User: How can a nanobody grip a site where a cluster of acidic side chains lies beside a hydrophobic patch? The target is a bacterial polymerase nucleotidyl transferase domain-containing protein.

Target sequence: MDKEKIIKILRDNRPLLARHHVRSLSVFGSVVRGKVGPSSDIDVLVEFEPGAAVGLFEFMRLKRELSELLGMEVDLGTPDALHPALRDDILREAVHVA

Starting nanobody: QVQLQESGGGLVQAGGSLRLSCTVSGRLSSSSTIGWFRQAAGKGREFVAAMLWSLGYTYHTDSVKGRFTISKDSAKNTMYLQMNSLKPEDTAVYYCAHHRSRFEPWIAEQYSNWGQGTQVTVSS

Model: It has to offer polar partners to the carboxylates, which are costly to take out of water, while covering the patch with nonpolar groups. All structures and binding outcomes here are computed predictions, with no experiment behind them. Numbering runs sequentially along each chain and follows no antibody scheme.

In the starting model, serines and arginines from the binder's CDR1 and CDR3 loops meet the target's D41, D43 and D75. The binder's F103 and W106 lie against the neighbouring hydrophobic surface, and CDR2 covers the target's H83 and L86.

User: What does L52I do in the binder's CDR2?

Model: It is predicted to be tolerated, with no clear gain. Leucine rests against the target's L86, and isoleucine does the same. Moving the branch point of this hydrophobic side chain seems to matter little, and the starting sequence remains the best design so far.

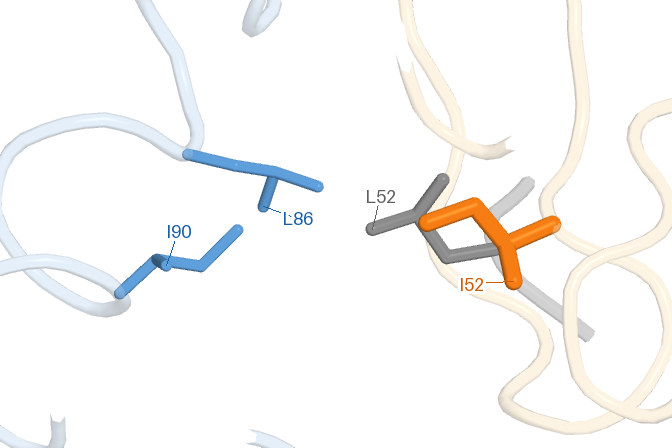
L52I is shown near the target's L86 and I90, with the old side chain gray, the new one orange and target residues blue. In every panel, a dashed line is a polar contact in that particular model; the text follows the consensus of the predictions, so the two can differ.

User: What about R102K, in CDR3?

Model: Predicted affinity increases, and this variant becomes the best design so far. Like arginine, lysine lies against the target's F28 and D43, forms a salt bridge with D43 and hydrogen bonds through its backbone to D75. Its compact charged tip may fit the space better, but the unchanged contacts do not explain the gain.

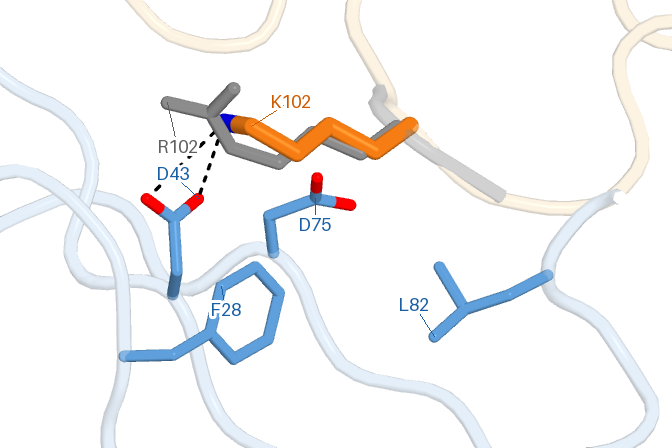
R102K is shown with the target's F28, D43, D75 and L82.

User: With K102 carried forward, how does S30H in the binder's CDR1 fare?

Model: It is predicted to weaken binding greatly. The binder's serine hydrogen bonds to the backbone of the target's D41, whereas the histidine variant has no reliable modelled placement. A ring may be too bulky for such a close approach to the main chain. Serine stays.

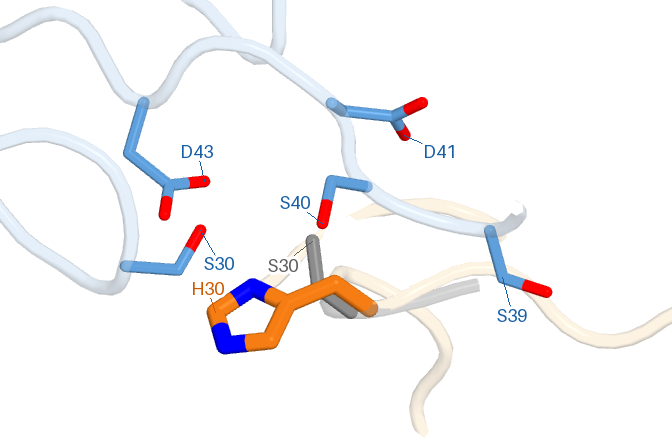
The binder's S30H edit appears with the target's S30, S39, S40, D41 and D43.

User: And Y59L, in CDR2?

Model: Predicted affinity is about the same, so tyrosine is retained. Leucine covers the target's H83 and L86 as tyrosine does, although the binder's W106 loses its contact with the target's A81. This suggests that nonpolar packing matters more at this position than the hydroxyl or the aromatic ring itself.

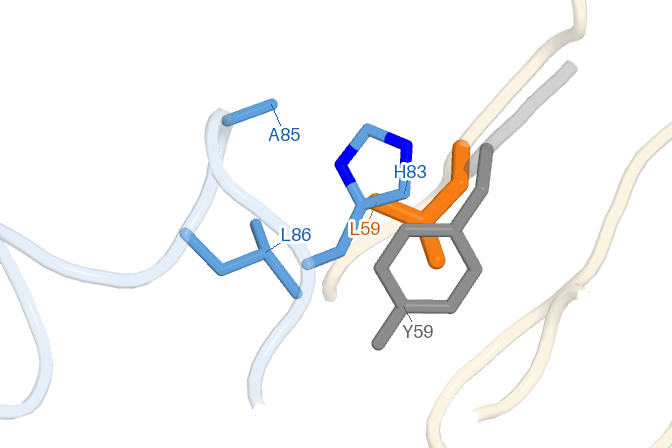
Y59L is drawn beside the target's H83, A85 and L86.

User: What happens with Y59R at the same position?

Model: This edit is predicted to be damaging and is dropped. Arginine gives up tyrosine's packing against the target's H83 and L86 and only grazes P84. The binder's W106 also comes away from the target's L82. A flexible, charged side chain is probably a poor cover for a surface that suits both tyrosine and leucine.

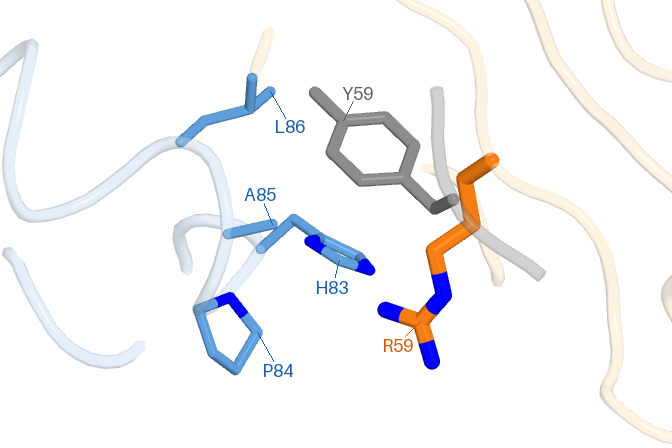
Y59R is shown with the target's H83, P84, A85 and L86.

User: How does S101N in CDR3 compare with the best design so far?

Model: Predicted affinity decreases sharply, so serine remains. Its hydroxyl hydrogen bonds to the target's D75, and with asparagine the complex cannot be modelled with confidence. An amide can also donate a hydrogen bond, but it is larger and reaches farther, which this spot may not allow.

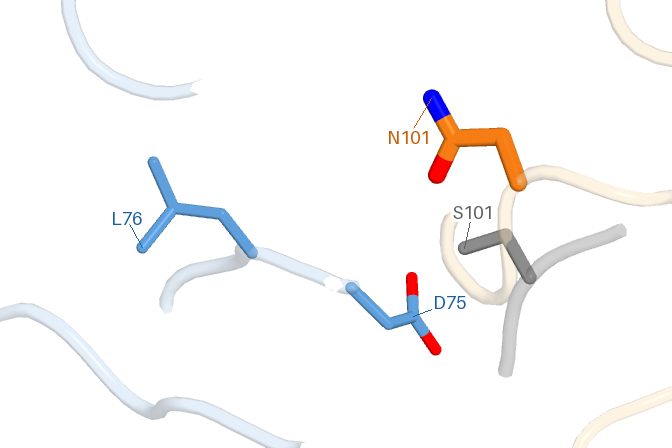
S101N is overlaid on the earlier design's pose beside the target's D75 and L76.

User: What is the effect of Y57W in CDR2?

Model: The swap is predicted to be neutral. Both rings lean on the target's L86, so there appears to be room for the larger indole but little reward for it. The best design so far keeps its tyrosine.

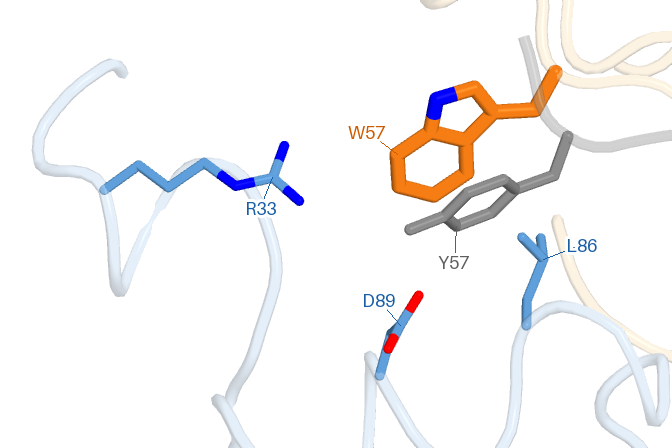
Y57W appears with the target's R33, L86 and D89.

User: What about S101Y in CDR3?

Model: It is predicted to be severely damaging and is set aside. Serine's hydrogen bond to the target's D75 has no identifiable replacement, because the variant's position on the target is uncertain. Tyrosine keeps a hydroxyl but carries it at the end of a large ring. Together with S101N, this suggests that the donor here needs to be small.

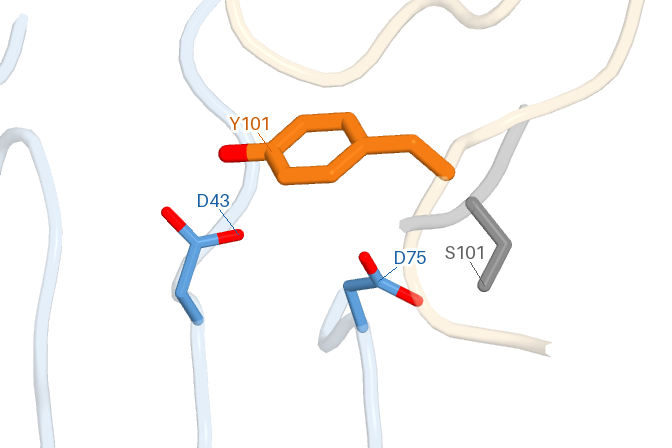
S101Y is superimposed on the earlier design's pose near the target's D43 and D75.

User: How does the neighbouring edit K102F turn out?

Model: Binding is predicted to be far weaker, and lysine is kept. It both touches the target's F28 and pairs with D43, while the phenylalanine variant yields no dependable bound structure. A phenyl ring could in principle pack against the target's F28, but it cannot form a salt bridge and might leave that carboxylate without a partner.

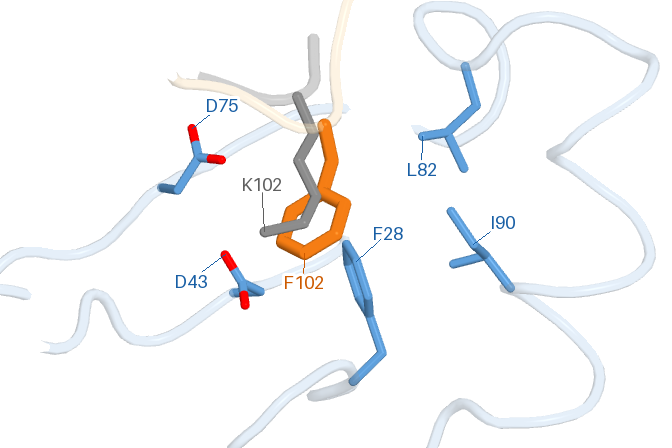
K102F is drawn among the target's F28, D43, D75, L82 and I90.

User: And S30R, in the binder's CDR1?

Model: Predicted affinity falls steeply, so the edit is discarded. Serine bonds to the main chain of the target's D41, but with arginine no trustworthy arrangement emerges. Positive charge might seem suited to an acidic site, yet both arginine and histidine fare badly here, which points to a limit on size.

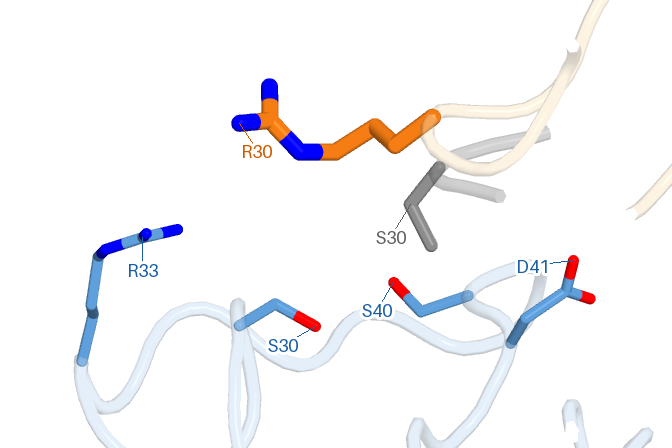
The binder's S30R edit is shown with the target's S30, R33, S40 and D41.

User: What does K102Y do in CDR3?

Model: It is predicted to weaken binding drastically. Lysine's salt bridge to the target's D43 is no longer possible, and the model is too uncertain to assign new contacts. Both aromatic replacements do far worse, while arginine and lysine each form the bridge, so the position appears to need a flexible, positive side chain. Lysine stays.

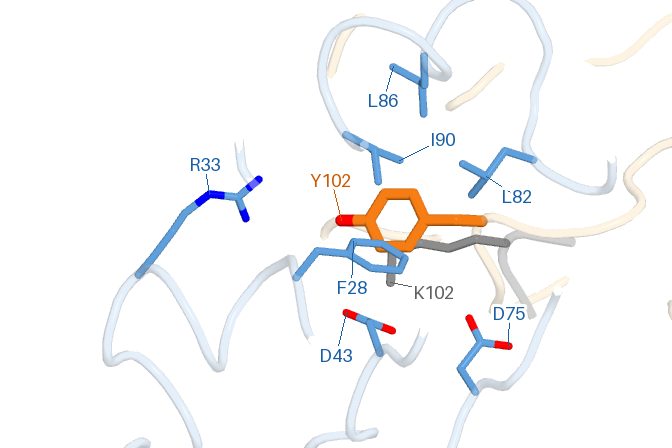
K102Y appears among the target's F28, R33, D43, D75, L82, L86 and I90.

User: How about S29R in CDR1?

Model: Predicted affinity hardly moves. Serine's hydrogen bond to the target's D41 gives way to a salt bridge, and arginine also lies along the target's S39 and D41 and hydrogen bonds to the backbone of S40. Elsewhere, binder L55 gains contact with target G29, while binder R100 loses contact with target E73. The cost of ordering and desolvating arginine may offset its new interactions. The edit is not carried forward.

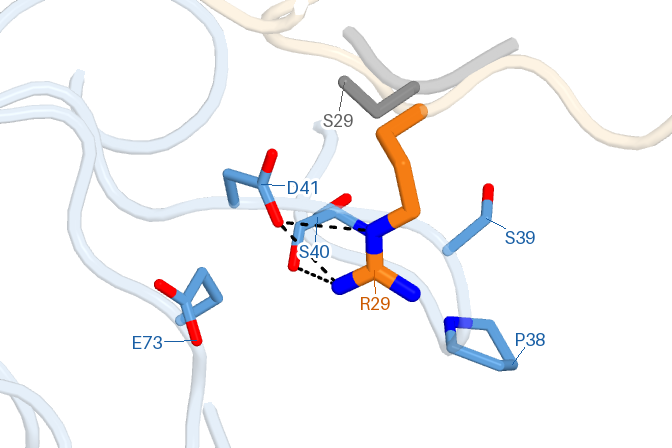
S29R is shown with the target's P38, S39, S40, D41 and E73.

User: What comes of F103T in CDR3?

Model: A large loss of affinity is predicted, so phenylalanine is retained. It nestles against the target's F28, L45, D75, L76, G77, A81 and L82, whereas the threonine variant cannot be placed reliably. A short, partly polar side chain probably leaves much of this hydrophobic pocket empty.

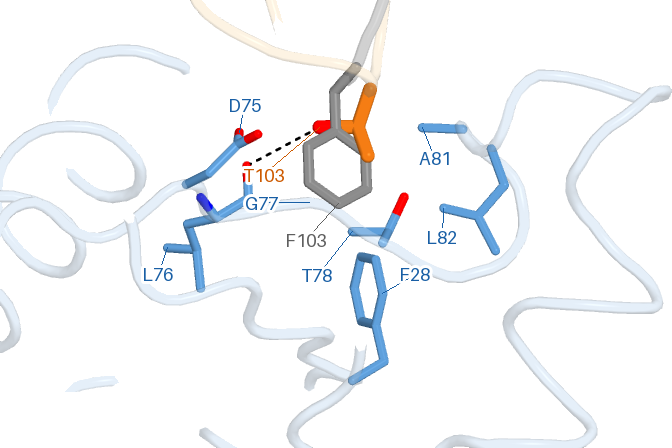
F103T is drawn with the target's F28, D75, L76, G77, T78, A81 and L82.

User: And S54D, in CDR2?

Model: It is predicted to strengthen binding, making this variant the best design so far. Serine has no persistent contact with the target, and aspartate sits near the target's D43, where like charges would ordinarily repel. The binder's adjacent L55 now packs against the target's G29, so a shift in the loop may help. However, that contact also appears with S29R without a predicted gain, leaving the cause unclear.

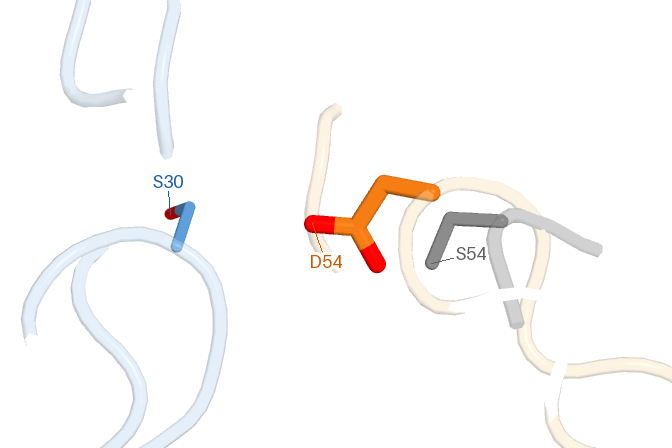
S54D is shown near the target's S30.

User: With D54 and K102 in place, what does P105S do in CDR3?

Model: Predicted affinity increases greatly, and the edit joins the best design so far. Proline only brushes the target's A81 and H83, and serine makes no lasting target contact, so direct interactions do not account for the result. Removing proline's ring frees the backbone and restores an amide hydrogen, which may help the loop seat the binder's F103 and W106.

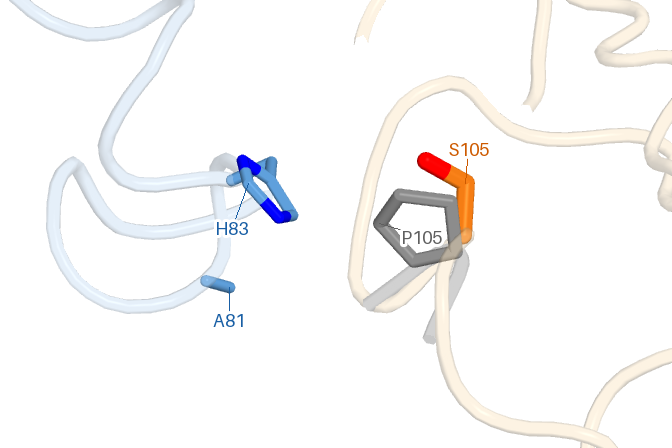
P105S appears beside the target's A81 and H83.

User: How does Y59G in CDR2 fare on that background?

Model: It is predicted to weaken binding and is left out. Tyrosine covers the target's H83 and L86, while glycine makes only glancing contact with A85 and L86. The binder's Y57 also loses its hold on the target's L86. New contacts arise: binder S31 hydrogen bonds to target D43, binder F47 meets target H83, and binder L52 meets target I90. They apparently fail to make up for the missing ring.

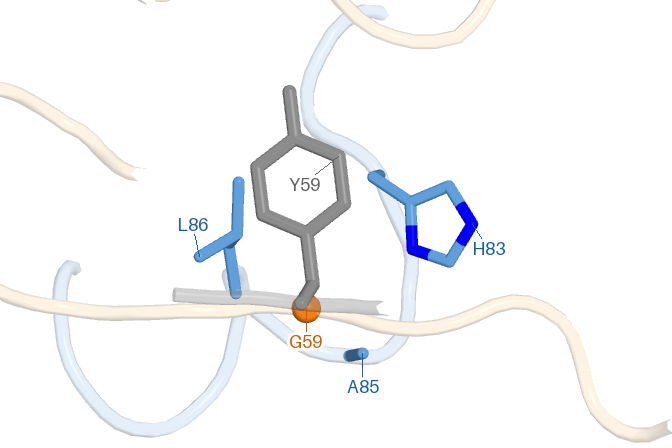
Y59G is shown with the target's H83, A85 and L86.

User: What about Y59W?

Model: Predicted affinity decreases, so tyrosine stays. Tryptophan lies against the same target residues, H83 and L86, and the contacts alone offer no explanation. With leucine tolerated and glycine and arginine unfavorable, one reading is that this position needs a largely nonpolar side chain less bulky than tryptophan.

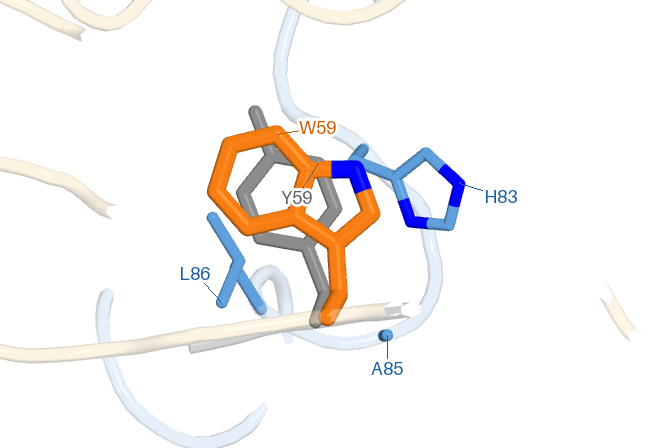
Y59W is drawn beside the target's H83, A85 and L86.

User: Which design comes out best overall?

Model: The one combining S54D, R102K and P105S. It is predicted to bind far more strongly than the starting nanobody, and its interface is modelled with confidence.

Final sequence: QVQLQESGGGLVQAGGSLRLSCTVSGRLSSSSTIGWFRQAAGKGREFVAAMLWDLGYTYHTDSVKGRFTISKDSAKNTMYLQMNSLKPEDTAVYYCAHHRSKFESWIAEQYSNWGQGTQVTVSS

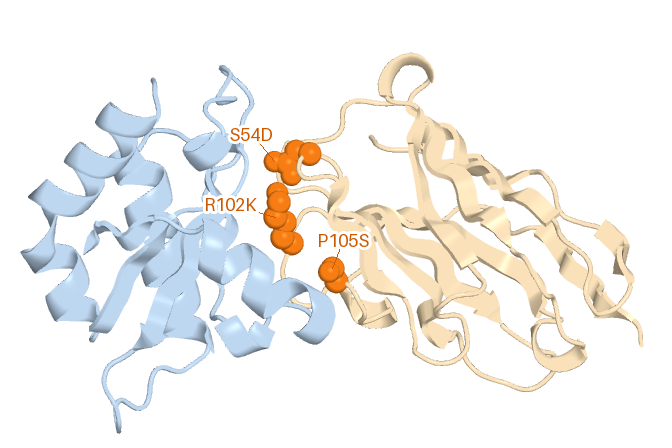
The whole final complex is shown with the target pale blue, the binder pale orange and the side chains changed by S54D, R102K and P105S as orange spheres.

User: What does this target want from a binder?

Model: At the acidic cluster, the predictions favor small hydrogen bond donors and well-placed positive charges. The binder's S29, S30, S31 and R100 engage the target's D41, binder S101 bonds to target D75, and binder K102 pairs with target D43. Lysine is preferred to arginine at 102, while position 29 accepts either serine or arginine.

On the hydrophobic surface, they favor a large nonpolar anchor, the binder's F103, with W106 alongside on the target's A81, L82 and H83. The binder's L52, Y57 and Y59 surround the target's L86 and each tolerate some hydrophobic substitution. In the final model, binder Y57 also reaches the target's D89, I90 and E93, and binder L55 meets the target's G29 and R33. Aspartate at binder position 54 and serine at 105 are favored too, possibly through loop shape.

The predictions argue against larger side chains at binder positions 30 and 101, aromatic rings at 102 and a small polar residue at 103. At 59, they favor tyrosine or leucine over glycine, arginine or tryptophan.